Student: The target is a secreted protein, or one domain of it: MQTASALARPAHAQRTVDLEAEMAYWRQAHANGRLGRHGFSDYASLLKMGYDVYLAYPRATEAQLYRVLQESYHHLAPSLAVPWDEARWLVRHAWHHLQQSGRSH

The starting antibody Fv is: VH: QVQLVQSGAEVKKPGASVKVSCKAFGYTFTEYYMHWVRQAPGQGLEWVGWIDPEDGETNYAQKFQGRVTMTRDTSISTAYMELSRLRSDDTAVYYCARLDDEERTLVIWGQGTMVTVSS VL: DIQMTQSPSSVSASVGDRVTIACRASESIKKFLNWYQQRPGKAPQLLIYAASKLQSGVPSRFSGSGSGTDFTLTINSLQPEDFATYYCQQSLDTTFTFGGGTKLEIK

Computed backbone of the complex, before any changes:
């Protein structure tokens, strides 16, 4: 399956982002007891939200991204099991992991 | 080298405020939460709260809510903890410590700042 | 808040002894449990994270075990530098809590 990321000019000047690989990483981290008390589906929803925000706003500072994330989170909050402080903590870690993966080459 | 360097010892009277600083070296200051932990003489470690230097978001232990304020100045890579309306039982060493998000650990600690509250 | 209870509060032991320190959480924290060593006048140092994983540079005579609510730090063959205070700390919540500490003294 081929992406059109070169034509869309990837957000944040990151290299090709393999979101399936990122989600597989977090699934393994969850299986290893490294996330929290909630089920992986709860965390996966937050990770997807975080990655969507990160990629959609290429010119935003990280502080601005947290504000966008908070708005997205509060819009969905009645259905979310994970509290905001934990969700923010997870997404911050995911953004940094994505940047680290992109720099290792 | 990654290092946290704190301000010097303080002697205060009850009712005053104290502001402790914690300057970060050797890493990108805004990438890690900063925690504050205190320890009264002869007593255990007590968590005070955290600040995210990226946007200034904070969370405080219930015991300190309303008396503690954590801030930062990203231009000089420095975090601050201010405690107001001091009492004699606030006498303690106050530590800053950097959170490692991946493992949820406090590996890098400042040297501690002794705050003495006495009449 | 999740309460952390350590026992014993102090223990006397000799160089070469095996010492076991217990930590109990008020609710399950799975494996989100860290152990710190604090020597007099020094900041705490991380020993064990995720209940059982040894921090880099920590001697293998230290080990951690447990899951859920009951956790143990074990020190095999005590050395003179191991006489210190040990703290457990839960990291399940973003708001951390520490145990009351266990002071290990030379006999």
């Amino acid at each position: 399956m081929q992406t059109a990321s070169a034509l869309a000019r990837p957000a944040h000047a990151q290299r090709t982002v393999d979101l399936e690989a990122e989600m597989a990483y977090w699934r393994q981290a969850h299986a290893n007891g490294r996330l929290g008390r909630h089920g992986f589906s709860d965390y996966a929803s937050l990770l997807k939200m975080g990655y969507d925000v990160y990629l959609a706003y290429p010119r935003a500072t990280e502080a601005q991204l947290y504000r966008v994330l908070q708005e997205s989170y509060h819009h969905l909050a009645p259905s979310l099991a994970v509290p905001w402080d934990e969700a923010r903590w997870l997404v911050r870690h995911a953004w940094h992991h994505l940047q680290q993966s992109g720099r290792s080459h | 080298q990654v290092q946290l360097v704190q301000s010097g010892a303080e002697v205060k009277k009850p009712g005053a405020s104290v502001k402790v600083s914690c300057k970060a070296f050797g890493y990108t200051f805004t990438e890690y939460y900063m925690h504050w932990v205190r320890q009264a003489p002869g007593q255990g470690l007590e968590w005070v709260g955290w600040i995210d230097p990226e946007d200034g978001e904070t969370n405080y232990a219930q015991k300190f809510q309303g008396r503690v304020t954590m801030t930062r100045d990203t231009s000089i890579s420095t975090a601050y903890m201010e405690l107001s309306r001091l009492r004699s039982d606030d006498t303690a060493v106050y530590y800053c410590a950097r959170l490692d998000d991946e493992e949820r650990t406090l590996v890098i600690w400042g040297q501690g700042t002794m705050v003495t509250v006495s009449s | 808040d999740i309460q952390m209870t350590q026992s014993p509060s102090s223990v006397s032991a000799s160089v070469g002894d095996r010492v076991t320190i217990a930590c109990r959480a008020s609710e399950s924290i799975k494996k989100f449990l860290n152990w710190y060593q604090q020597r007099p006048g020094k900041a705490p140092q991380l020993l064990i994270y995720a209940a059982s994983k040894l921090q880099s540079g920590v001697p293998s005579r230290f080990s951690g075990s447990g899951s859920g609510t009951d956790f143990t730090l074990t020190i095999n063959s005590l050395q003179p530098e191991d006489f210190a205070t040990y703290y457990c700390q839960q990291s399940l919540d973003t708001t951390f809590t520490f145990g009351g500490g266990t002071k290990l003294e030379i006999k």

How does it sit?

Tutor: All structures and binding outcomes here are computed, not measured. Numbering runs sequentially along each chain. Heavy-chain loops meet the target's helical residues D85, R88, W89 and R92, while light-chain residues cover its G33 to R37 loop and also reach W89. This is our first working design.

Student: Classify heavy-chain D101N + light-chain F32Y as affinity-enhancing, affinity-reducing or neutral.

Tutor: Strongly affinity-reducing, by prediction. The aspartate hydrogen-bonds to target W89, and the phenylalanine lies against target G33 to G36. The variant has no reliable pose to show which modest change matters.

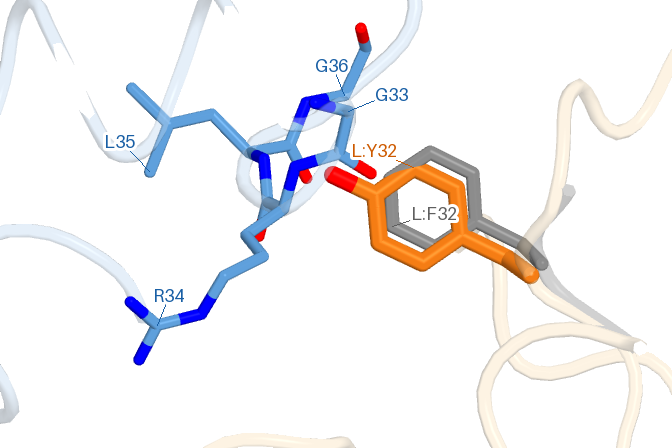
Light-chain F32Y overlaid on the earlier pose by target G33 to G36, with the old side chain gray, the new orange and the target blue. In every panel, a dashed line is a polar contact in that particular model; the text counts only contacts that most of the models share.

Student: True or false: with heavy-chain W50R + R104Y, binding falls below the working design's.

Tutor: True, predicted binding is far weaker. The original tryptophan rests on target D85, while the original arginine touches target W89 and hydrogen-bonds to the L35 backbone. Either loss could matter.

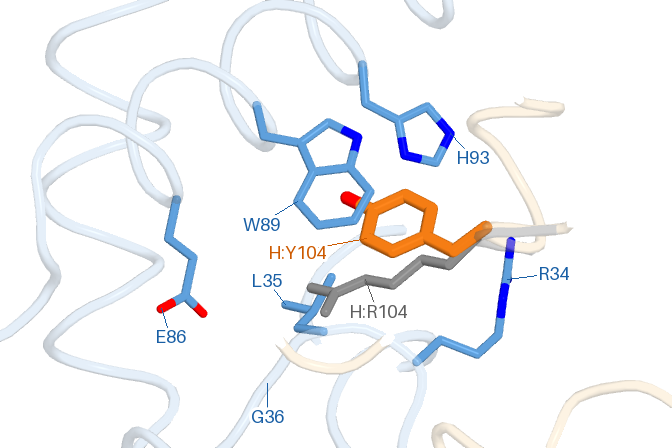
Heavy-chain R104Y overlaid on the earlier pose near target L35 and W89.

Student: Does light-chain K30R + T95L leave binding intact?

Tutor: No, it badly impairs modelled binding. The lysine hydrogen-bonds to the target's G36 backbone, and the threonine has no steady contact. Arginine could donate that bond too, so the contacts leave this unexplained.

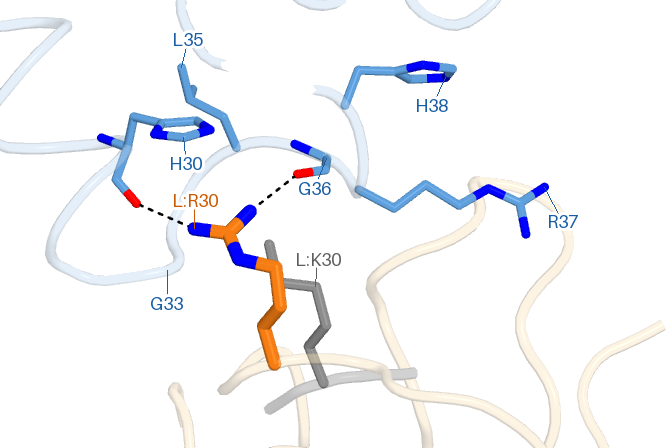
Light-chain K30R near target G36 and R37.

Student: How does heavy-chain Y33R + light-chain F32V alter recognition?

Tutor: Predicted recognition worsens sharply. The tyrosine contacts target R88 and R92, where another arginine would probably be repelled. Valine also offers the target loop less surface than phenylalanine.

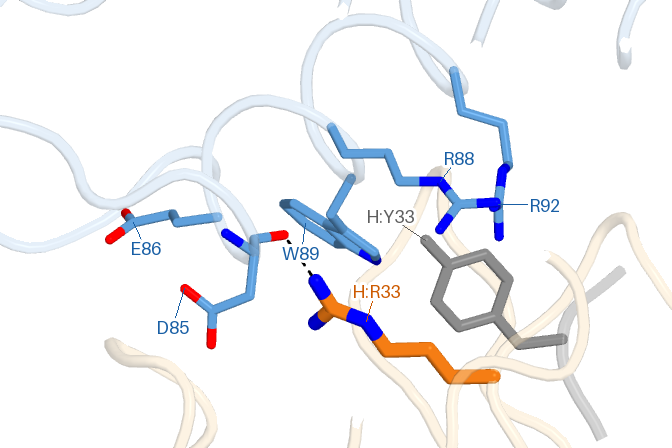
Heavy-chain Y33R near target R88 and R92.

Student: How would you classify heavy-chain D52Y + light-chain T94Y?

Tutor: As greatly reducing predicted affinity. The aspartate forms salt bridges with target R88 and R92, which tyrosine cannot replace. The other tyrosine may crowd target D85 and W89, where threonine fits.

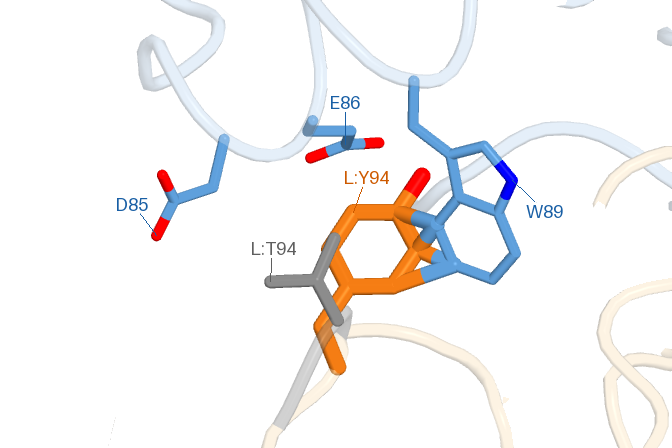
Light-chain T94Y near target D85, E86 and W89.

Student: True or false: heavy-chain E102G + light-chain L92D weakens binding.

Tutor: True, and the predicted drop is large. The glutamate pairs with target R34 and touches H93, while the leucine lies against target G36 and R37. Both replacements plausibly give up packing, and glycine may loosen its loop.

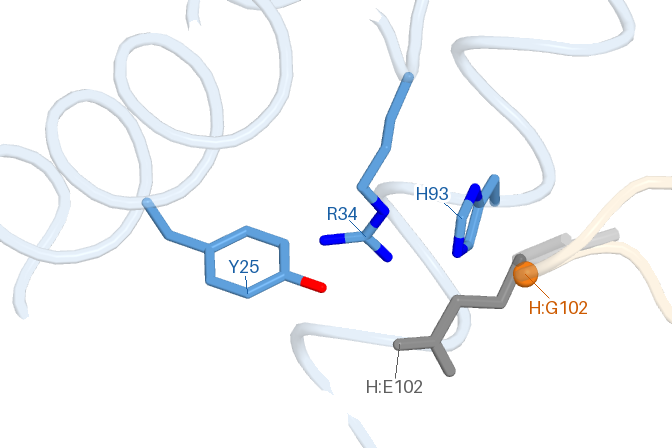
Heavy-chain E102G overlaid on the earlier pose near target R34 and H93.

Student: Is binding preserved with heavy-chain E103Y + R104Y?

Tutor: No, computed binding suffers heavily. The glutamate only grazes target R34, so suspicion falls on losing the arginine's contacts with target L35 and W89, though this round cannot separate the two.

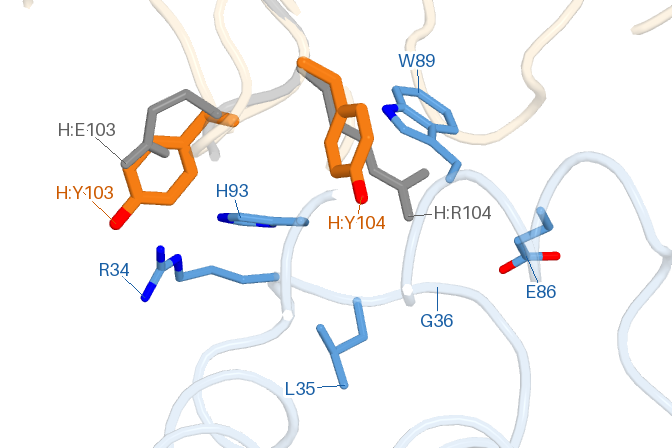
Heavy-chain E103Y + R104Y overlaid on the earlier pose near target R34, L35 and W89.

Student: What does heavy-chain D55Q + light-chain S91F do to recognition?

Tutor: It becomes much worse in the model. Glutamine cannot keep the aspartate's salt bridge to target R88, and phenylalanine may be too bulky where serine just brushes target W89.

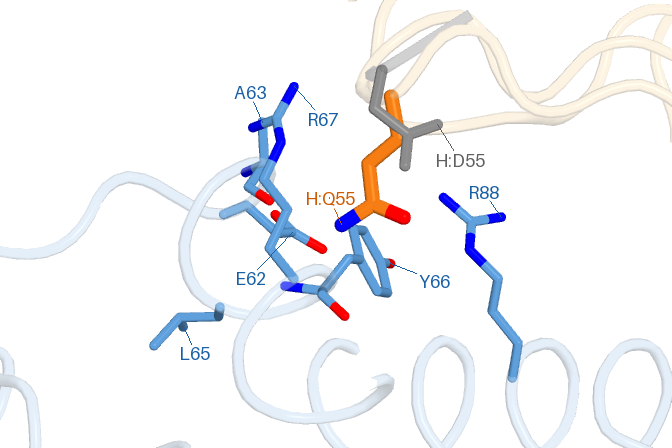
Heavy-chain D55Q overlaid on the earlier pose near target A63 and R88.

Student: Is heavy-chain D52Q + R104D enhancing, reducing or neutral?

Tutor: Reducing, with far lower expected affinity. It removes the charge pairing with target R88 and R92, and puts a short acid where arginine donates a hydrogen bond to the target's L35 backbone.

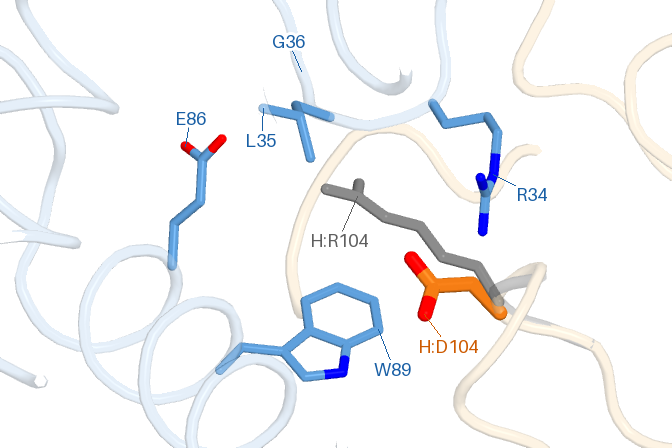
Heavy-chain R104D overlaid on the earlier pose near target L35 and W89.

Student: True or false: heavy-chain D101E + light-chain K30A binds less well.

Tutor: True, by a wide predicted margin. Alanine cannot make the lysine's hydrogen bond to target G36, and the longer acid may misplace the one to target W89. No dependable pose confirms either idea.

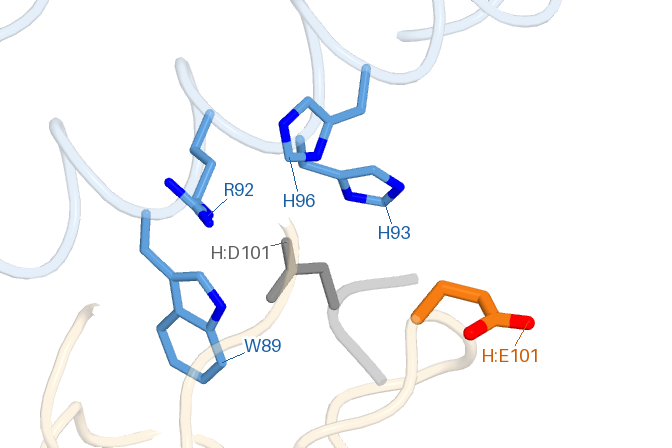
Heavy-chain D101E overlaid on the earlier pose near target W89 and H93.

Student: Does binding hold up with heavy-chain D52Q + E102Q?

Tutor: No, it is predicted to fall steeply. The first acid pairs with target R88 and R92, the second with target R34. Neutral amides cannot form salt bridges, but the two losses need not matter equally.

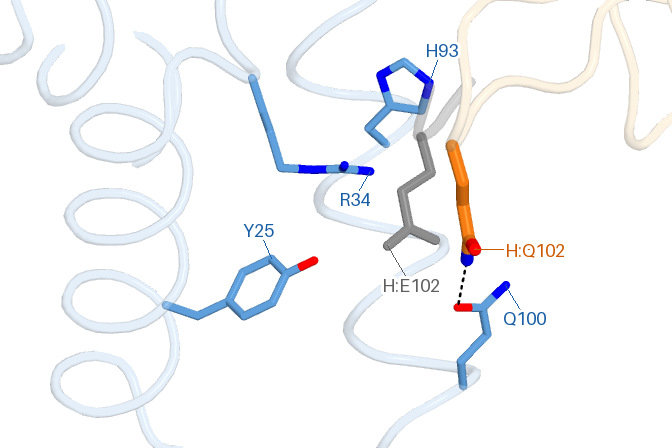
Heavy-chain E102Q near target R34 and H93.

Student: How does heavy-chain E31K + E54L change recognition?

Tutor: Predicted recognition improves, and this replaces the start as the working design. The lysine keeps a backbone hydrogen bond to target R92, adding a salt bridge to E62 and hydrogen bonds to H96 and Q99. The leucine gives up a hydrogen bond to target A63 but nestles against A63, Y66 and R92. It also removes an acid beside target E62, probably relieving repulsion.

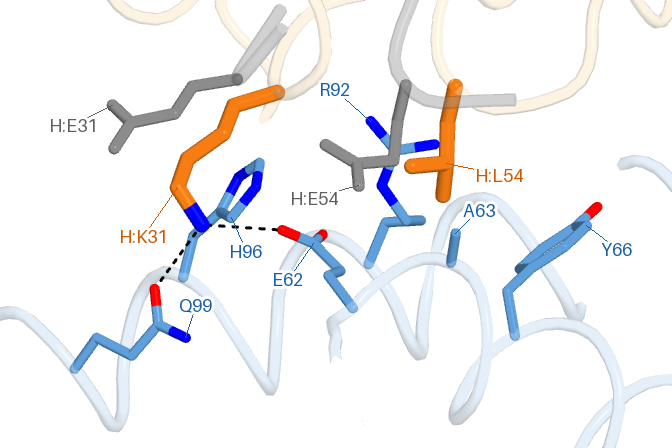
Heavy-chain E31K + E54L near target E62, Y66, R92 and H96.

Student: Classify heavy-chain D52N + L99I.

Tutor: Severely affinity-reducing in the prediction. Asparagine keeps the aspartate's shape without its charge for target R88 and R92, and isoleucine's branching may disturb the leucine's fit against target W89.

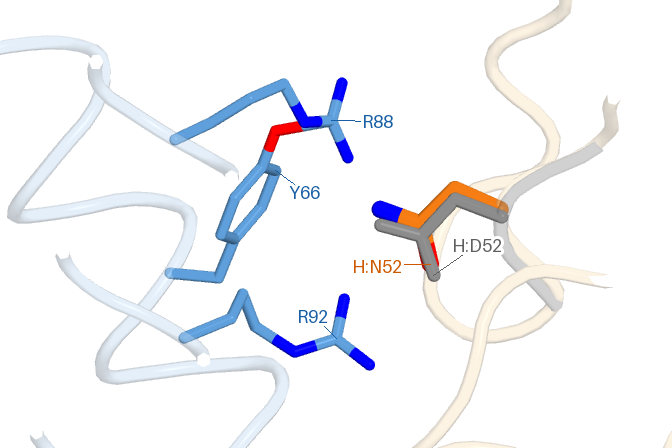
Heavy-chain D52N overlaid on the earlier pose near target R88 and R92.

Student: True or false: heavy-chain D52Y + R104L falls short of the working design.

Tutor: True, modelled binding is much poorer. The aspartate bridging target R88 and R92 goes again, along with the arginine lying against target W89. Where the replacements settle is uncertain.

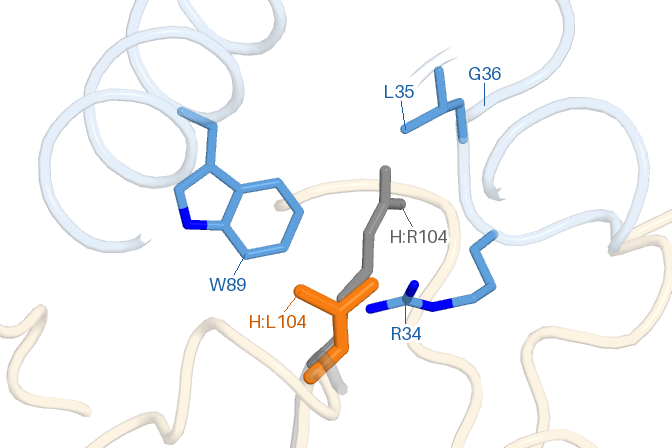
Heavy-chain R104L overlaid on the earlier pose near target L35 and W89.

Student: Does heavy-chain E57Y + E102F leave binding intact?

Tutor: Yes, and predicted binding improves, so both join the working design. The first glutamate pairs with target R88 but sits near acidic D85; tyrosine instead hydrogen-bonds to D85 and lies against W84, D85 and R88. Phenylalanine gives up the salt bridge to target R34, keeps H93 and adds W26. Aromatic packing and reduced repulsion apparently outweigh the lost charge pairs.

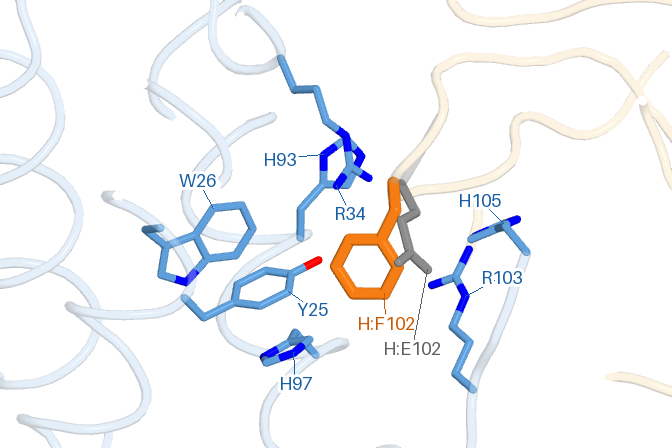
Heavy-chain E102F near target W26, R34 and H93.

Student: How is recognition affected by heavy-chain D52F + D101N?

Tutor: It deteriorates greatly in the model. Phenylalanine cannot form the salt bridges to target R88 and R92. The other aspartate now contacts target H93 and H96, and without a trustworthy pose, asparagine's effect there is unclear.

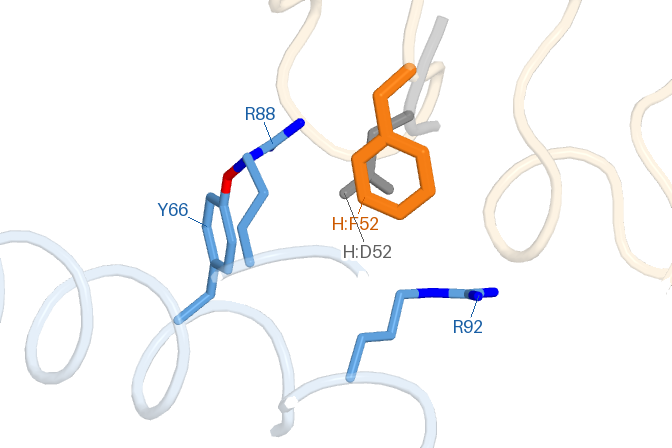
Heavy-chain D52F near target Y66, R88 and R92.

Student: Which class fits heavy-chain D101L + T105V?

Tutor: Affinity-enhancing, by prediction, and both are carried forward. Leucine trades hydrogen bonds to target H93 and H96 for packing against W89, R92 and H93, suggesting that this patch suits a nonpolar side chain. Neither the threonine nor the valine makes steady target contact, though an indirect contribution is possible.

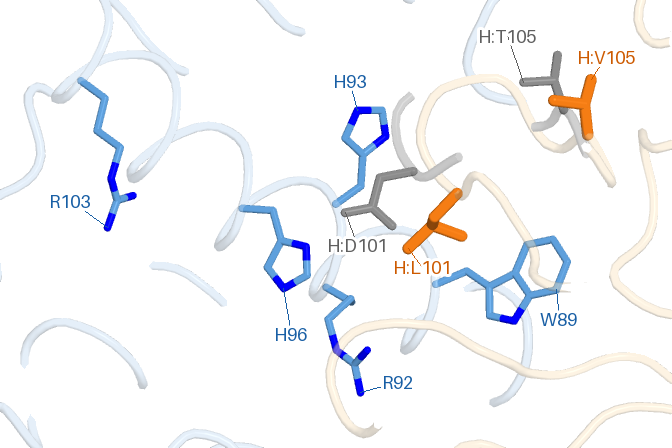
Heavy-chain D101L + T105V with target W89, R92 and H93.

Student: True or false: heavy-chain L101D + F102E binds less well.

Tutor: True, predicted binding is far weaker, so the working design stands. Leucine's packing gives way to an aspartate that merely skims target R92, H93 and H96. Phenylalanine, by now against target H93, H96 and Q100, becomes a glutamate touching only H93. Together, these positions seem to need hydrophobic bulk.

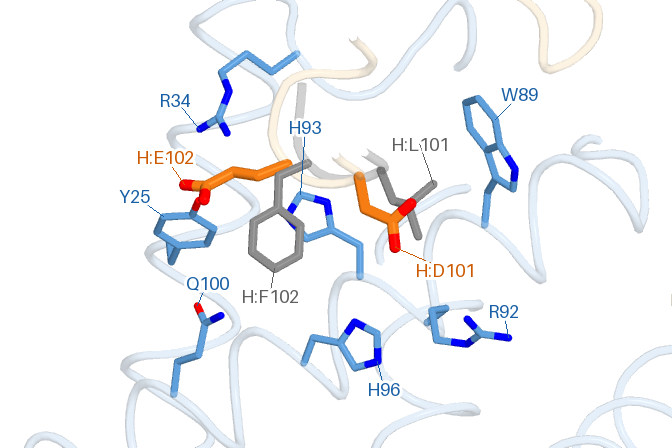
Heavy-chain L101D + F102E near target W89, H93, H96 and Q100.

Student: Which design comes out best?

Tutor: The one carrying heavy-chain E31K + E54L + E57Y + D101L + E102F + T105V. It is predicted to bind far better than the start, with moderate confidence in its interface: VH: QVQLVQSGAEVKKPGASVKVSCKAFGYTFTKYYMHWVRQAPGQGLEWVGWIDPLDGYTNYAQKFQGRVTMTRDTSISTAYMELSRLRSDDTAVYYCARLDLFERVLVIWGQGTMVTVSS VL: DIQMTQSPSSVSASVGDRVTIACRASESIKKFLNWYQQRPGKAPQLLIYAASKLQSGVPSRFSGSGSGTDFTLTINSLQPEDFATYYCQQSLDTTFTFGGGTKLEIK

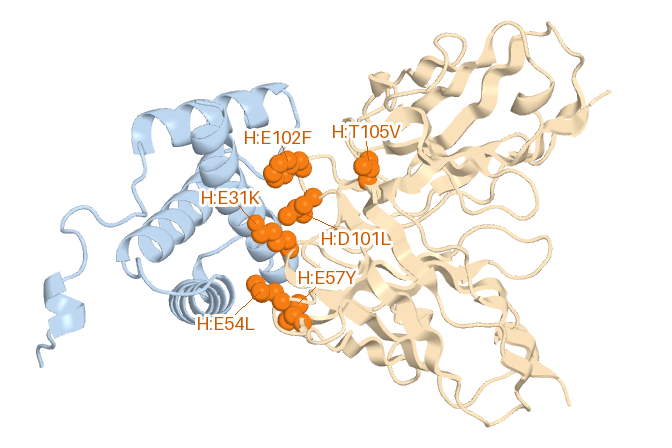
The final complex, with the target pale blue, the binder pale orange and the changed side chains as orange spheres.

Student: What does this target want from a binder?

Tutor: The predictions favor acids at heavy-chain 52 and 55 facing target R88, with the former also reaching R92. They favor nonpolar packing around target W89 and H93, supplied by heavy-chain L99, L101 and F102. Near the target's acidic E62 and D85, they prefer uncharged residues: heavy-chain L54 for packing, and heavy-chain Y57 for packing and hydrogen bonding. Along the target loop, they favor keeping the hydrogen-bond donors heavy-chain R104 and light-chain K30, and the hydrophobic light-chain F32 and L92.

They argue against placing like charges together, neutralizing heavy-chain D52, or returning acids to heavy-chain 101 and 102. Because the mutations come in pairs, each single-position preference remains an inference.